The target is a bacterial FkbM family methyltransferase.

Target sequence: MEVTSIDEFLQGKEVTFIKMDIEGAELEALKGAENTIKRYKPKLAICTYHKPMDIVNIPIYLKSIVPEYNIYLRHYSYGPLDTVCYAVYE

Starting nanobody (VHH) binder, numbered sequentially along the chain like the target: QVQLQESGGGSVQAGGSLTLSCAASGYTEGIYYMGWFRQAPGKENEGVAAIFVRDGITTYADSVKGRFTISRDNAKDTVYLRMNSLKPEDTAIYYCASLVRNPGTGPYNLYWGQGTQVTVSS

Computed backbone of the complex, before any changes:
Amino acid sequence: MEVTSIDEFLQGKEVTFIKMDIEGAELEALKGAENTIKRYKPKLAICTYHKPMDIVNIPIYLKSIVPEYNIYLRHYSYGPLDTVCYAVYE
Amino acid sequence: QVQLQESGGGSVQAGGSLTLSCAASGYTEGIYYMGWFRQAPGKENEGVAAIFVRDGITTYADSVKGRFTISRDNAKDTVYLRMNSLKPEDTAIYYCASLVRNPGTGPYNLYWGQGTQVTVSS
Repeated sequence: MEVTSIDEFLQGKEVTFIKMDIEGAELEALKGAENTIKRYKPKLAICTYHKPMDIVNIPIYLKSIVPEYNIYLRHYSYGPLDTVCYAVYE
Repeated sequence: QVQLQESGGGSVQAGGSLTLSCAASGYTEGIYYMGWFRQAPGKENEGVAAIFVRDGITTYADSVKGRFTISRDNAKDTVYLRMNSLKPEDTAIYYCASLVRNPGTGPYNLYWGQGTQVTVSS
């Protein structure tokens, strides 16, 4: 079956938290949620270790659509592996 | 706060080489990575390469692996992007970017410079 976007699935409904651990589809999925994210500025928890440039691409994208997001990184192991990017609007 | 200044952009023929530089100043002790992203006309931002300051690990976009090399001069807080075997598709504004940890447990801040134009002609 074809994958649908978050924007298409939710049709403008409110969301307060989105977590993504989808094996390298994170940036594409965020782009498919762009309108939802701009409107509701949910808390985000996004894996950034599945693709080589996710640690650069994901924060840059998020700040480009919501400049007010504060970026937090959590490391669950040594080095850049198991890094999760949190974005929080306050 | 961190300031980033790019240099080294210009025009070259396909197959040629350029080296970009990015000098960081200000609160450089909190730098987590330094790297590069680019924006081609009509395209979205694309991360190109990054170097992690703590351990020197480098990472690259698939589109530039084997052609581009990122390196860092620890003594000068400067990173370089050596770009070999340039293609017309590499034409873009190249931005130096850095993710910087605030003191304590505060959020990271993302900084980038004004960009430097790279043009590769056939």

All structures and outcomes here are computed predictions, not laboratory measurements.

## Trial 1: Y108→V

Would Y108→V, in the binder's CDR3, be worth keeping? No, predicted binding declines relative to the template, the best design so far, which here is the starting one.

Y108 forms a backbone-to-backbone hydrogen bond with target I71 and rests against target L73. Valine preserves both and adds contact with I71. Elsewhere, despite some new packing, binder Y33 and G47 lose their hydrogen bonds to the target and binder L99 leaves L73. The large ring may help seat the whole binder.

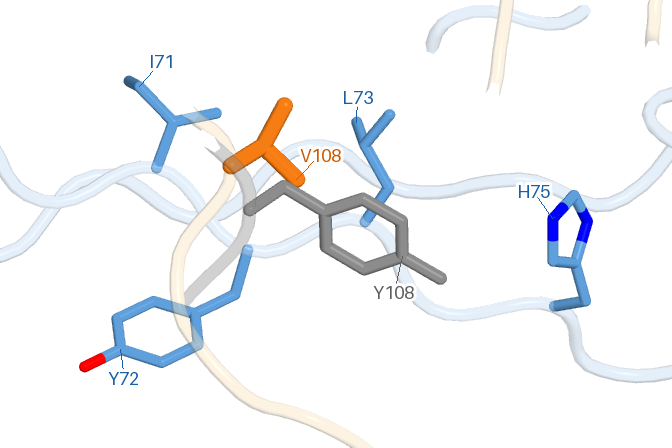
Y108→V beside target I71, Y72, L73 and H75, with the old side chain gray, the new one orange and target residues blue. Dashes in these pictures mark polar contacts in a single prediction; some don't hold up in repeat predictions, and the text doesn't count them.

## Trial 2: Y32→T

Does Y32→T, in CDR1, strengthen the binder's hold on the target? No, modelled binding gets weaker.

Y32 lies against target L73 and H75 and hydrogen-bonds to H75. Threonine makes no lasting contact. It still has a hydroxyl, but is probably too short to reach the target.

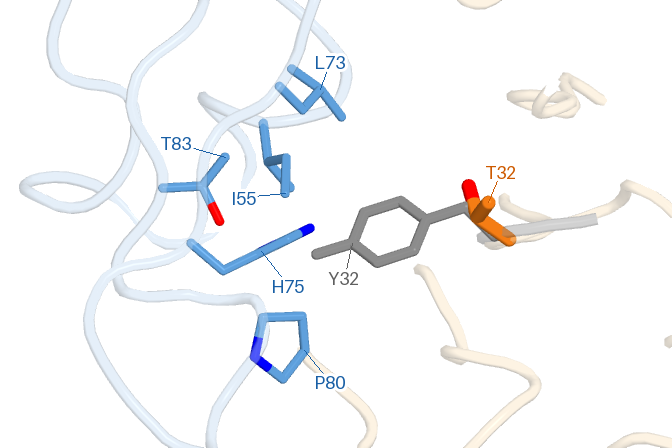
Y32→T with target I55, L73, H75 and P80.

## Trial 3: Y33→K

Is the Y33→K variant, also in CDR1, a weaker or stronger partner? Weaker, the prediction suggests.

Y33 covers target I55 and V56 and hydrogen-bonds to the I55 backbone. With lysine, the binder docks differently, and K33 touches target F9 and bonds to its backbone. A charged side chain plausibly suits the original hydrophobic patch poorly.

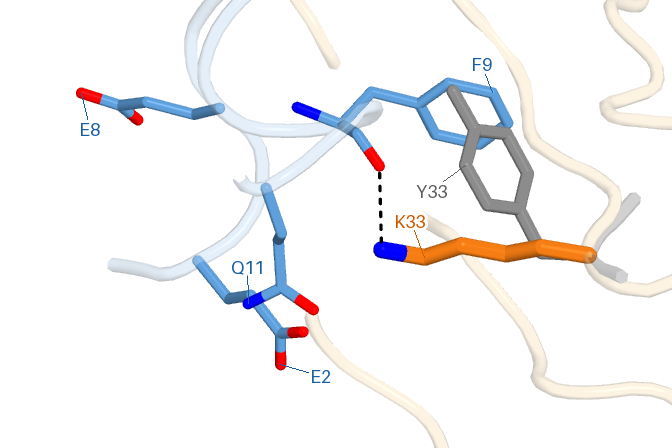
Y33→K near target E2, E8, F9 and Q11, with the old binder overlaid on the new pose.

## Trial 4: Y108→W

Is Y108→W likely to hurt the interaction? No, it is predicted to stay about the same, and the template keeps tyrosine.

Tryptophan retains the backbone bond to target I71 and the contact with target L73. Taken with the valine result, this suggests that a broad aromatic surface matters here and the tyrosine hydroxyl is dispensable.

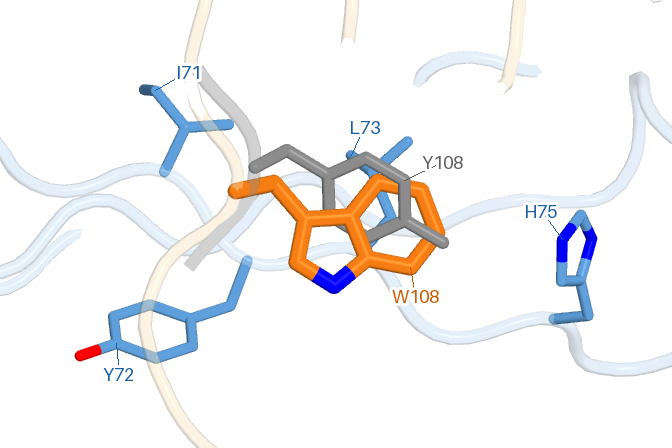
Y108→W with target I71, Y72, L73 and H75.

## Trial 5: Y33→M

Does Y33→M cost us anything? Yes, some predicted binding is lost.

Methionine still touches target V56, but gives up both the packing against target I55 and the hydrogen bond to its backbone. Hydrophobic character alone seems insufficient, since tyrosine offers a flat ring and a hydrogen-bond donor together.

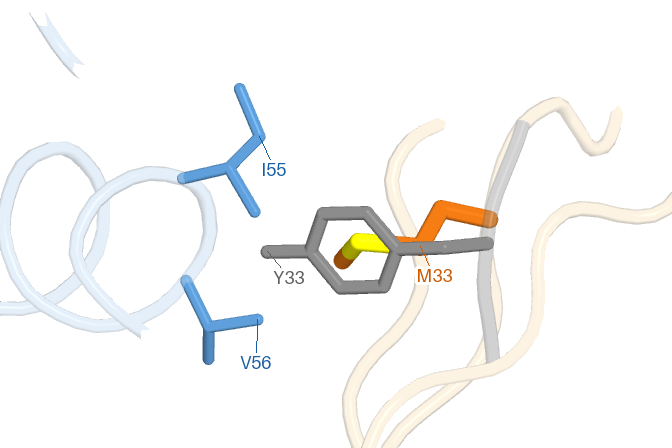
Y33→M with target I55 and V56.

## Trial 6: Y33→S

If Y33→S were adopted, would it be worth keeping? No, computed binding declines.

Serine only grazes target V56 and loses tyrosine's contacts with target I55. Binder F37 picks up V56, while binder L99 loses target L73. A hydroxyl apparently needs the ring's reach to be useful here.

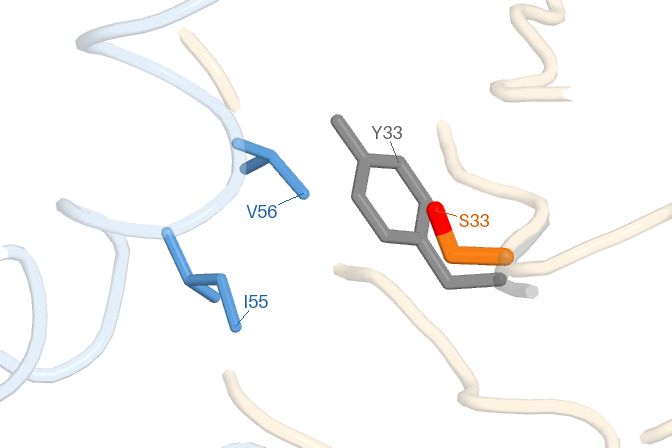
Y33→S with target I55 and V56.

## Trial 7: D55→N

Does D55→N, in CDR2, tighten the binder's grip? No, predicted binding stays roughly where it was, so the template is unchanged.

Binder D55 just brushes target P80, whereas asparagine settles against target Y78. Neither the new contact nor the removal of a negative charge makes a clear difference, suggesting a peripheral position.

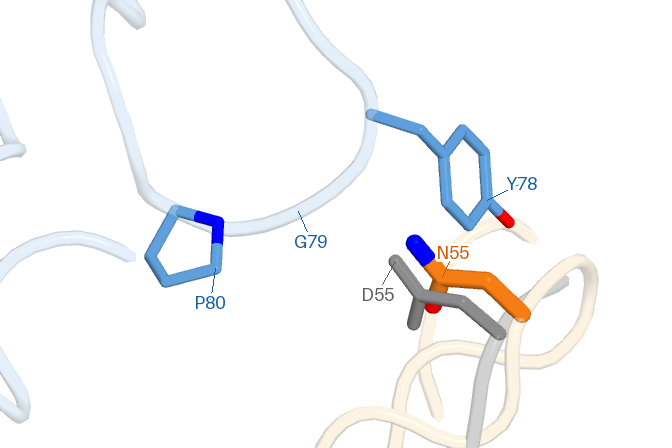
D55→N with target Y78, G79 and P80.

## Trial 8: D55→T

Is the D55→T variant a weaker or stronger partner? Apparently neither, by prediction, and aspartate stays.

Threonine exchanges a glancing contact with target P80 for an equally faint one with target G79. A charged residue, an amide and a small branched alcohol all perform alike, so this position probably contributes little.

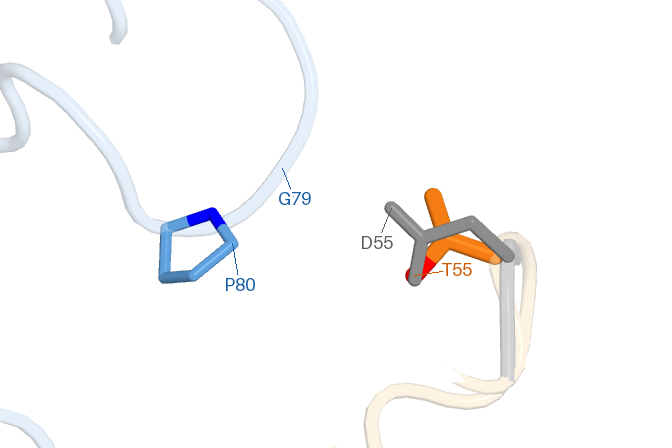
D55→T with target G79 and P80.

## Trial 9: R54→K

Is R54→K, in CDR2, likely to harm the interaction? No, the modelled interaction stays much the same, and the template keeps arginine.

Binder R54 hardly reaches target Y78, and lysine has no consistent contact. The positive charge remains, and there seems to be little packing to lose.

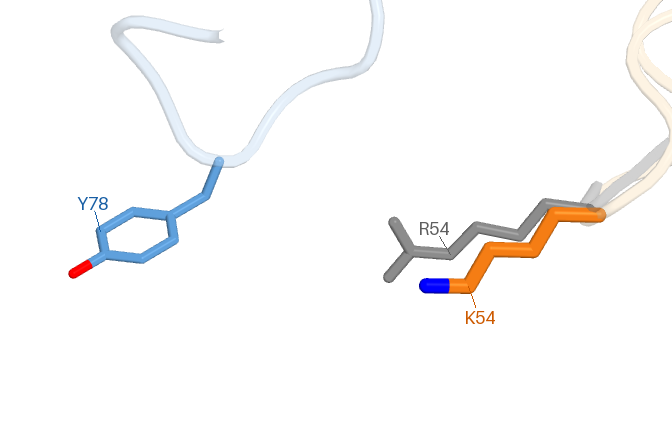
R54→K with target Y78.

## Trial 10: P107→R

Does P107→R, in CDR3, cost us anything? No, it gains predicted binding, and this variant becomes the template.

Proline sits against N70 and Y72 on a target strand. Arginine keeps both contacts and adds a hydrogen bond to N70. Its long chain can lie along an aromatic ring while its charged tip meets polar groups, which may suit this mixed surface. Replacing proline may also let the loop settle more comfortably.

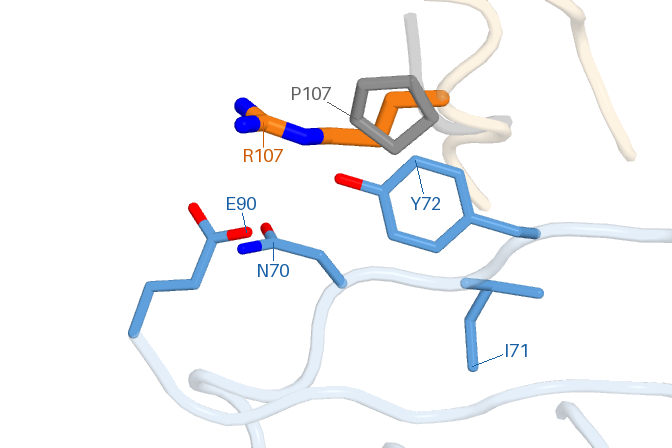
P107→R with target N70, I71, Y72 and E90.

## Trial 11: L110→Y

Would L110→Y, in CDR3, be worth adopting? No, predicted binding declines sharply.

In the current template, L110 meets I60 and K63 on a target helix. Tyrosine keeps I60 and trades K63 for target P59, while binder T59 gains target M53. These contacts do not explain so large a drop, though the ring may be too bulky for the space.

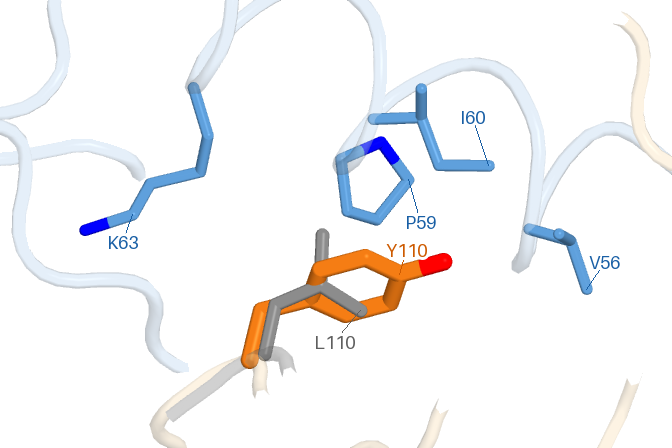
L110→Y with target V56, P59, I60 and K63.

## Trial 12: L110→W

Does L110→W strengthen the binder's hold? No, predicted binding gets far weaker.

Where leucine rests against target I60 and K63, tryptophan leaves the binder without a reliable docking arrangement, so its contacts cannot be read. Both large aromatics fare badly, consistent with limited room beside this helix.

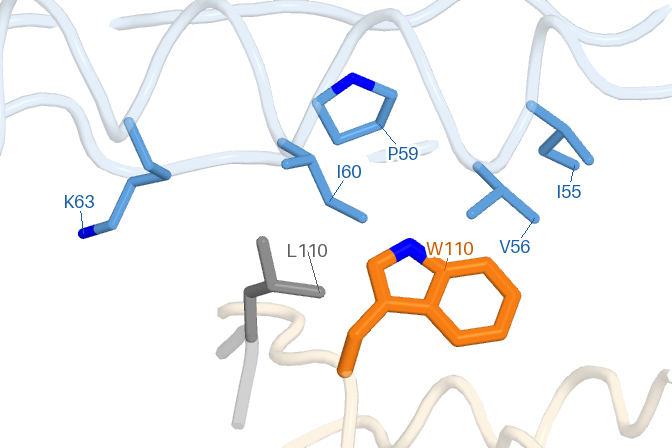
L110→W with target I55, V56, P59, I60 and K63.

## Trial 13: T105→Q

Is the T105→Q variant, in CDR3, a weaker or stronger partner? Neither, as modelled, so threonine stays.

T105 only skims target Y72, and the longer glutamine finds no stable partner. This part of the loop probably faces mostly solvent, where either polar residue is comfortable.

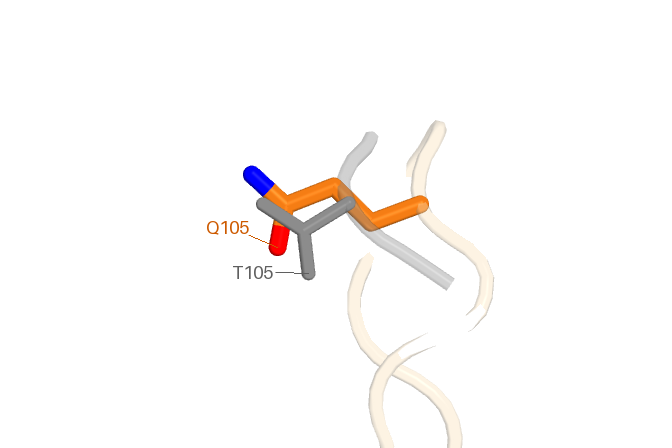
T105→Q, with no target residue close enough to be drawn.

## Trial 14: L110→D

Is L110→D likely to hurt the interaction? No, it is predicted to help greatly. The new template carries P107→R/L110→D.

Aspartate keeps leucine's contact with target I60 and drops the one with target K63. No salt bridge to that lysine appears, so direct charge pairing is not an evident explanation.

The other changes lie farther away. Binder Y33 leaves target I55 and moves its hydrogen bond to the backbone of target V56. Binder F37 and A50 also close onto V56, while binder E44 loses its packing against target K31. A smaller residue at 110 may let the binder settle around V56, which would fit the poor results with tyrosine and tryptophan. Size and charge change together, however, so their roles cannot be separated.

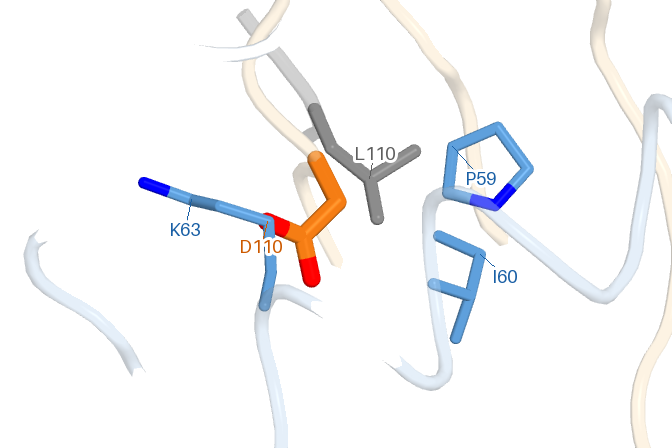
L110→D with target P59, I60 and K63.

## Trial 15: Y32→I

Does Y32→I cost us anything? Yes, a great deal of predicted binding is lost.

In this template, Y32 spans target I55 and L73. Isoleucine holds neither, and binder R107 also loses a hydrogen bond it now makes to target Y72. Like threonine, isoleucine is short and branched near the backbone. It probably lacks the ring's reach, even though the patch is hydrophobic.

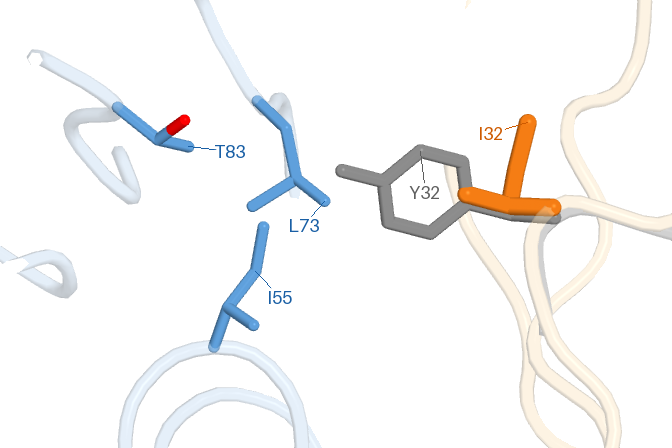
Y32→I with target I55, L73 and T83.

## Trial 16: R107→K

If R107→K were adopted, would it be worth keeping? Not especially; predicted binding barely changes, and arginine stays.

R107 now lies along target N70 and Y72, hydrogen-bonds to Y72 and forms a salt bridge with target E90. Lysine retains only the packing, yet does about as well. Those particular polar links therefore seem optional, and a long, flexible, positive side chain may be enough.

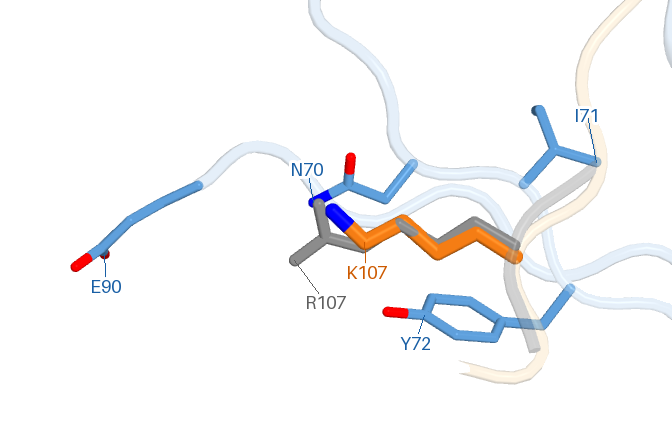
R107→K with target N70, I71, Y72 and E90.

## Trial 17: Y33→E

Does Y33→E improve the binder's grip? No, computed binding gets much weaker.

Y33 rests on target V56 and hydrogen-bonds to its backbone, while glutamate makes no persistent contact. Binder L99 shifts from target P59 to V56, binder Y32 loses target L73, and binder R107 loses its bond to target Y72. A carboxylate offers neither a ring nor a hydrogen-bond donor, and its poor fit appears to unsettle other contacts too.

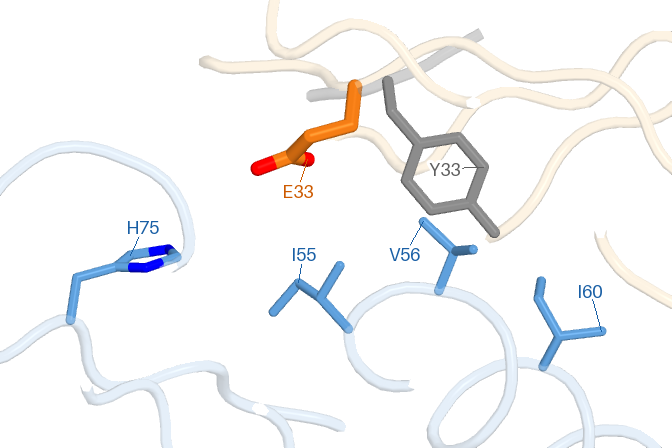
Y33→E with target I55, V56, I60 and H75.

## Trial 18: Y108→D

Is the Y108→D variant a weaker or stronger partner? Far weaker, according to the prediction.

Y108 lies across target I71, Y72 and L73. Aspartate keeps the backbone bond to I71 but replaces that packing with a hydrogen bond to the L73 backbone and a salt bridge to target R74. Binder L99 and R101 also engage L73.

Meanwhile, binder Y33 loses its bond to target V56, binder A50 loses contact with V56, and L99 leaves target P59. As with valine, removing the ring seems to loosen the binder's seat on the helix, and the new polar links do not compensate.

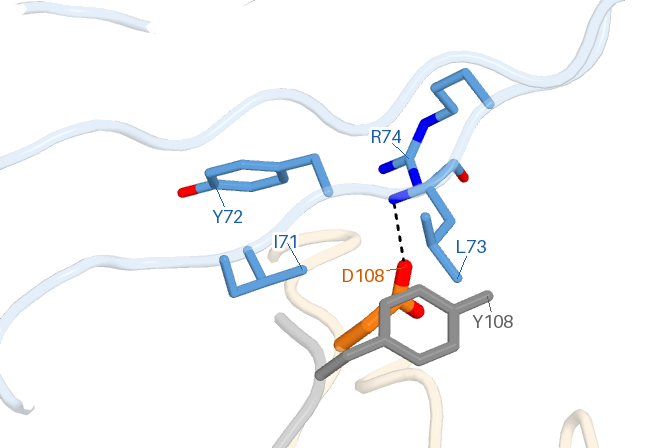
Y108→D with target I71, Y72, L73 and R74.

## What this target wants from a binder

The best design carries P107→R/L110→D. It is predicted to bind far better than the starting nanobody, with moderate confidence in the modelled interface.

Final sequence: QVQLQESGGGSVQAGGSLTLSCAASGYTEGIYYMGWFRQAPGKENEGVAAIFVRDGITTYADSVKGRFTISRDNAKDTVYLRMNSLKPEDTAIYYCASLVRNPGTGRYNDYWGQGTQVTVSS

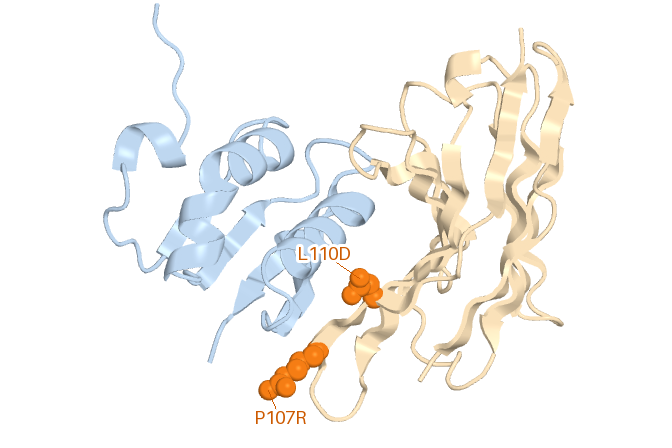
The final complex, with the target pale blue, the binder pale orange and the side chains that differ from the start as orange spheres.

The predictions favor a binder that covers both the target's helical patch at I55, V56, P59 and I60 and the strand from N70 to L73. Three binder aromatics appear central. Y32 bridges target I55 and L73, and Y33 combines packing on target V56 with a hydrogen bond to its backbone. Position 108 pairs its backbone with target I71 and favors a large ring over L73, with tyrosine and tryptophan performing alike.

Binder position 107 favors a long, positive side chain, arginine or lysine, along target N70 and Y72. Position 110 favors the compact aspartate beside target I60. Binder positions 54, 55 and 105 are indifferent to the substitutions tried.

Untested binder residues complete the modelled interface. F37, A50, F52, L99 and W112 contact the helical patch, G47 and T59 hydrogen-bond to target N57 and P52, and E44 forms a salt bridge with target K31.

The predictions argue against bulky aromatics at binder position 110, short branched residues at 32, and giving up the ring at 33 or 108, even in exchange for new polar contacts.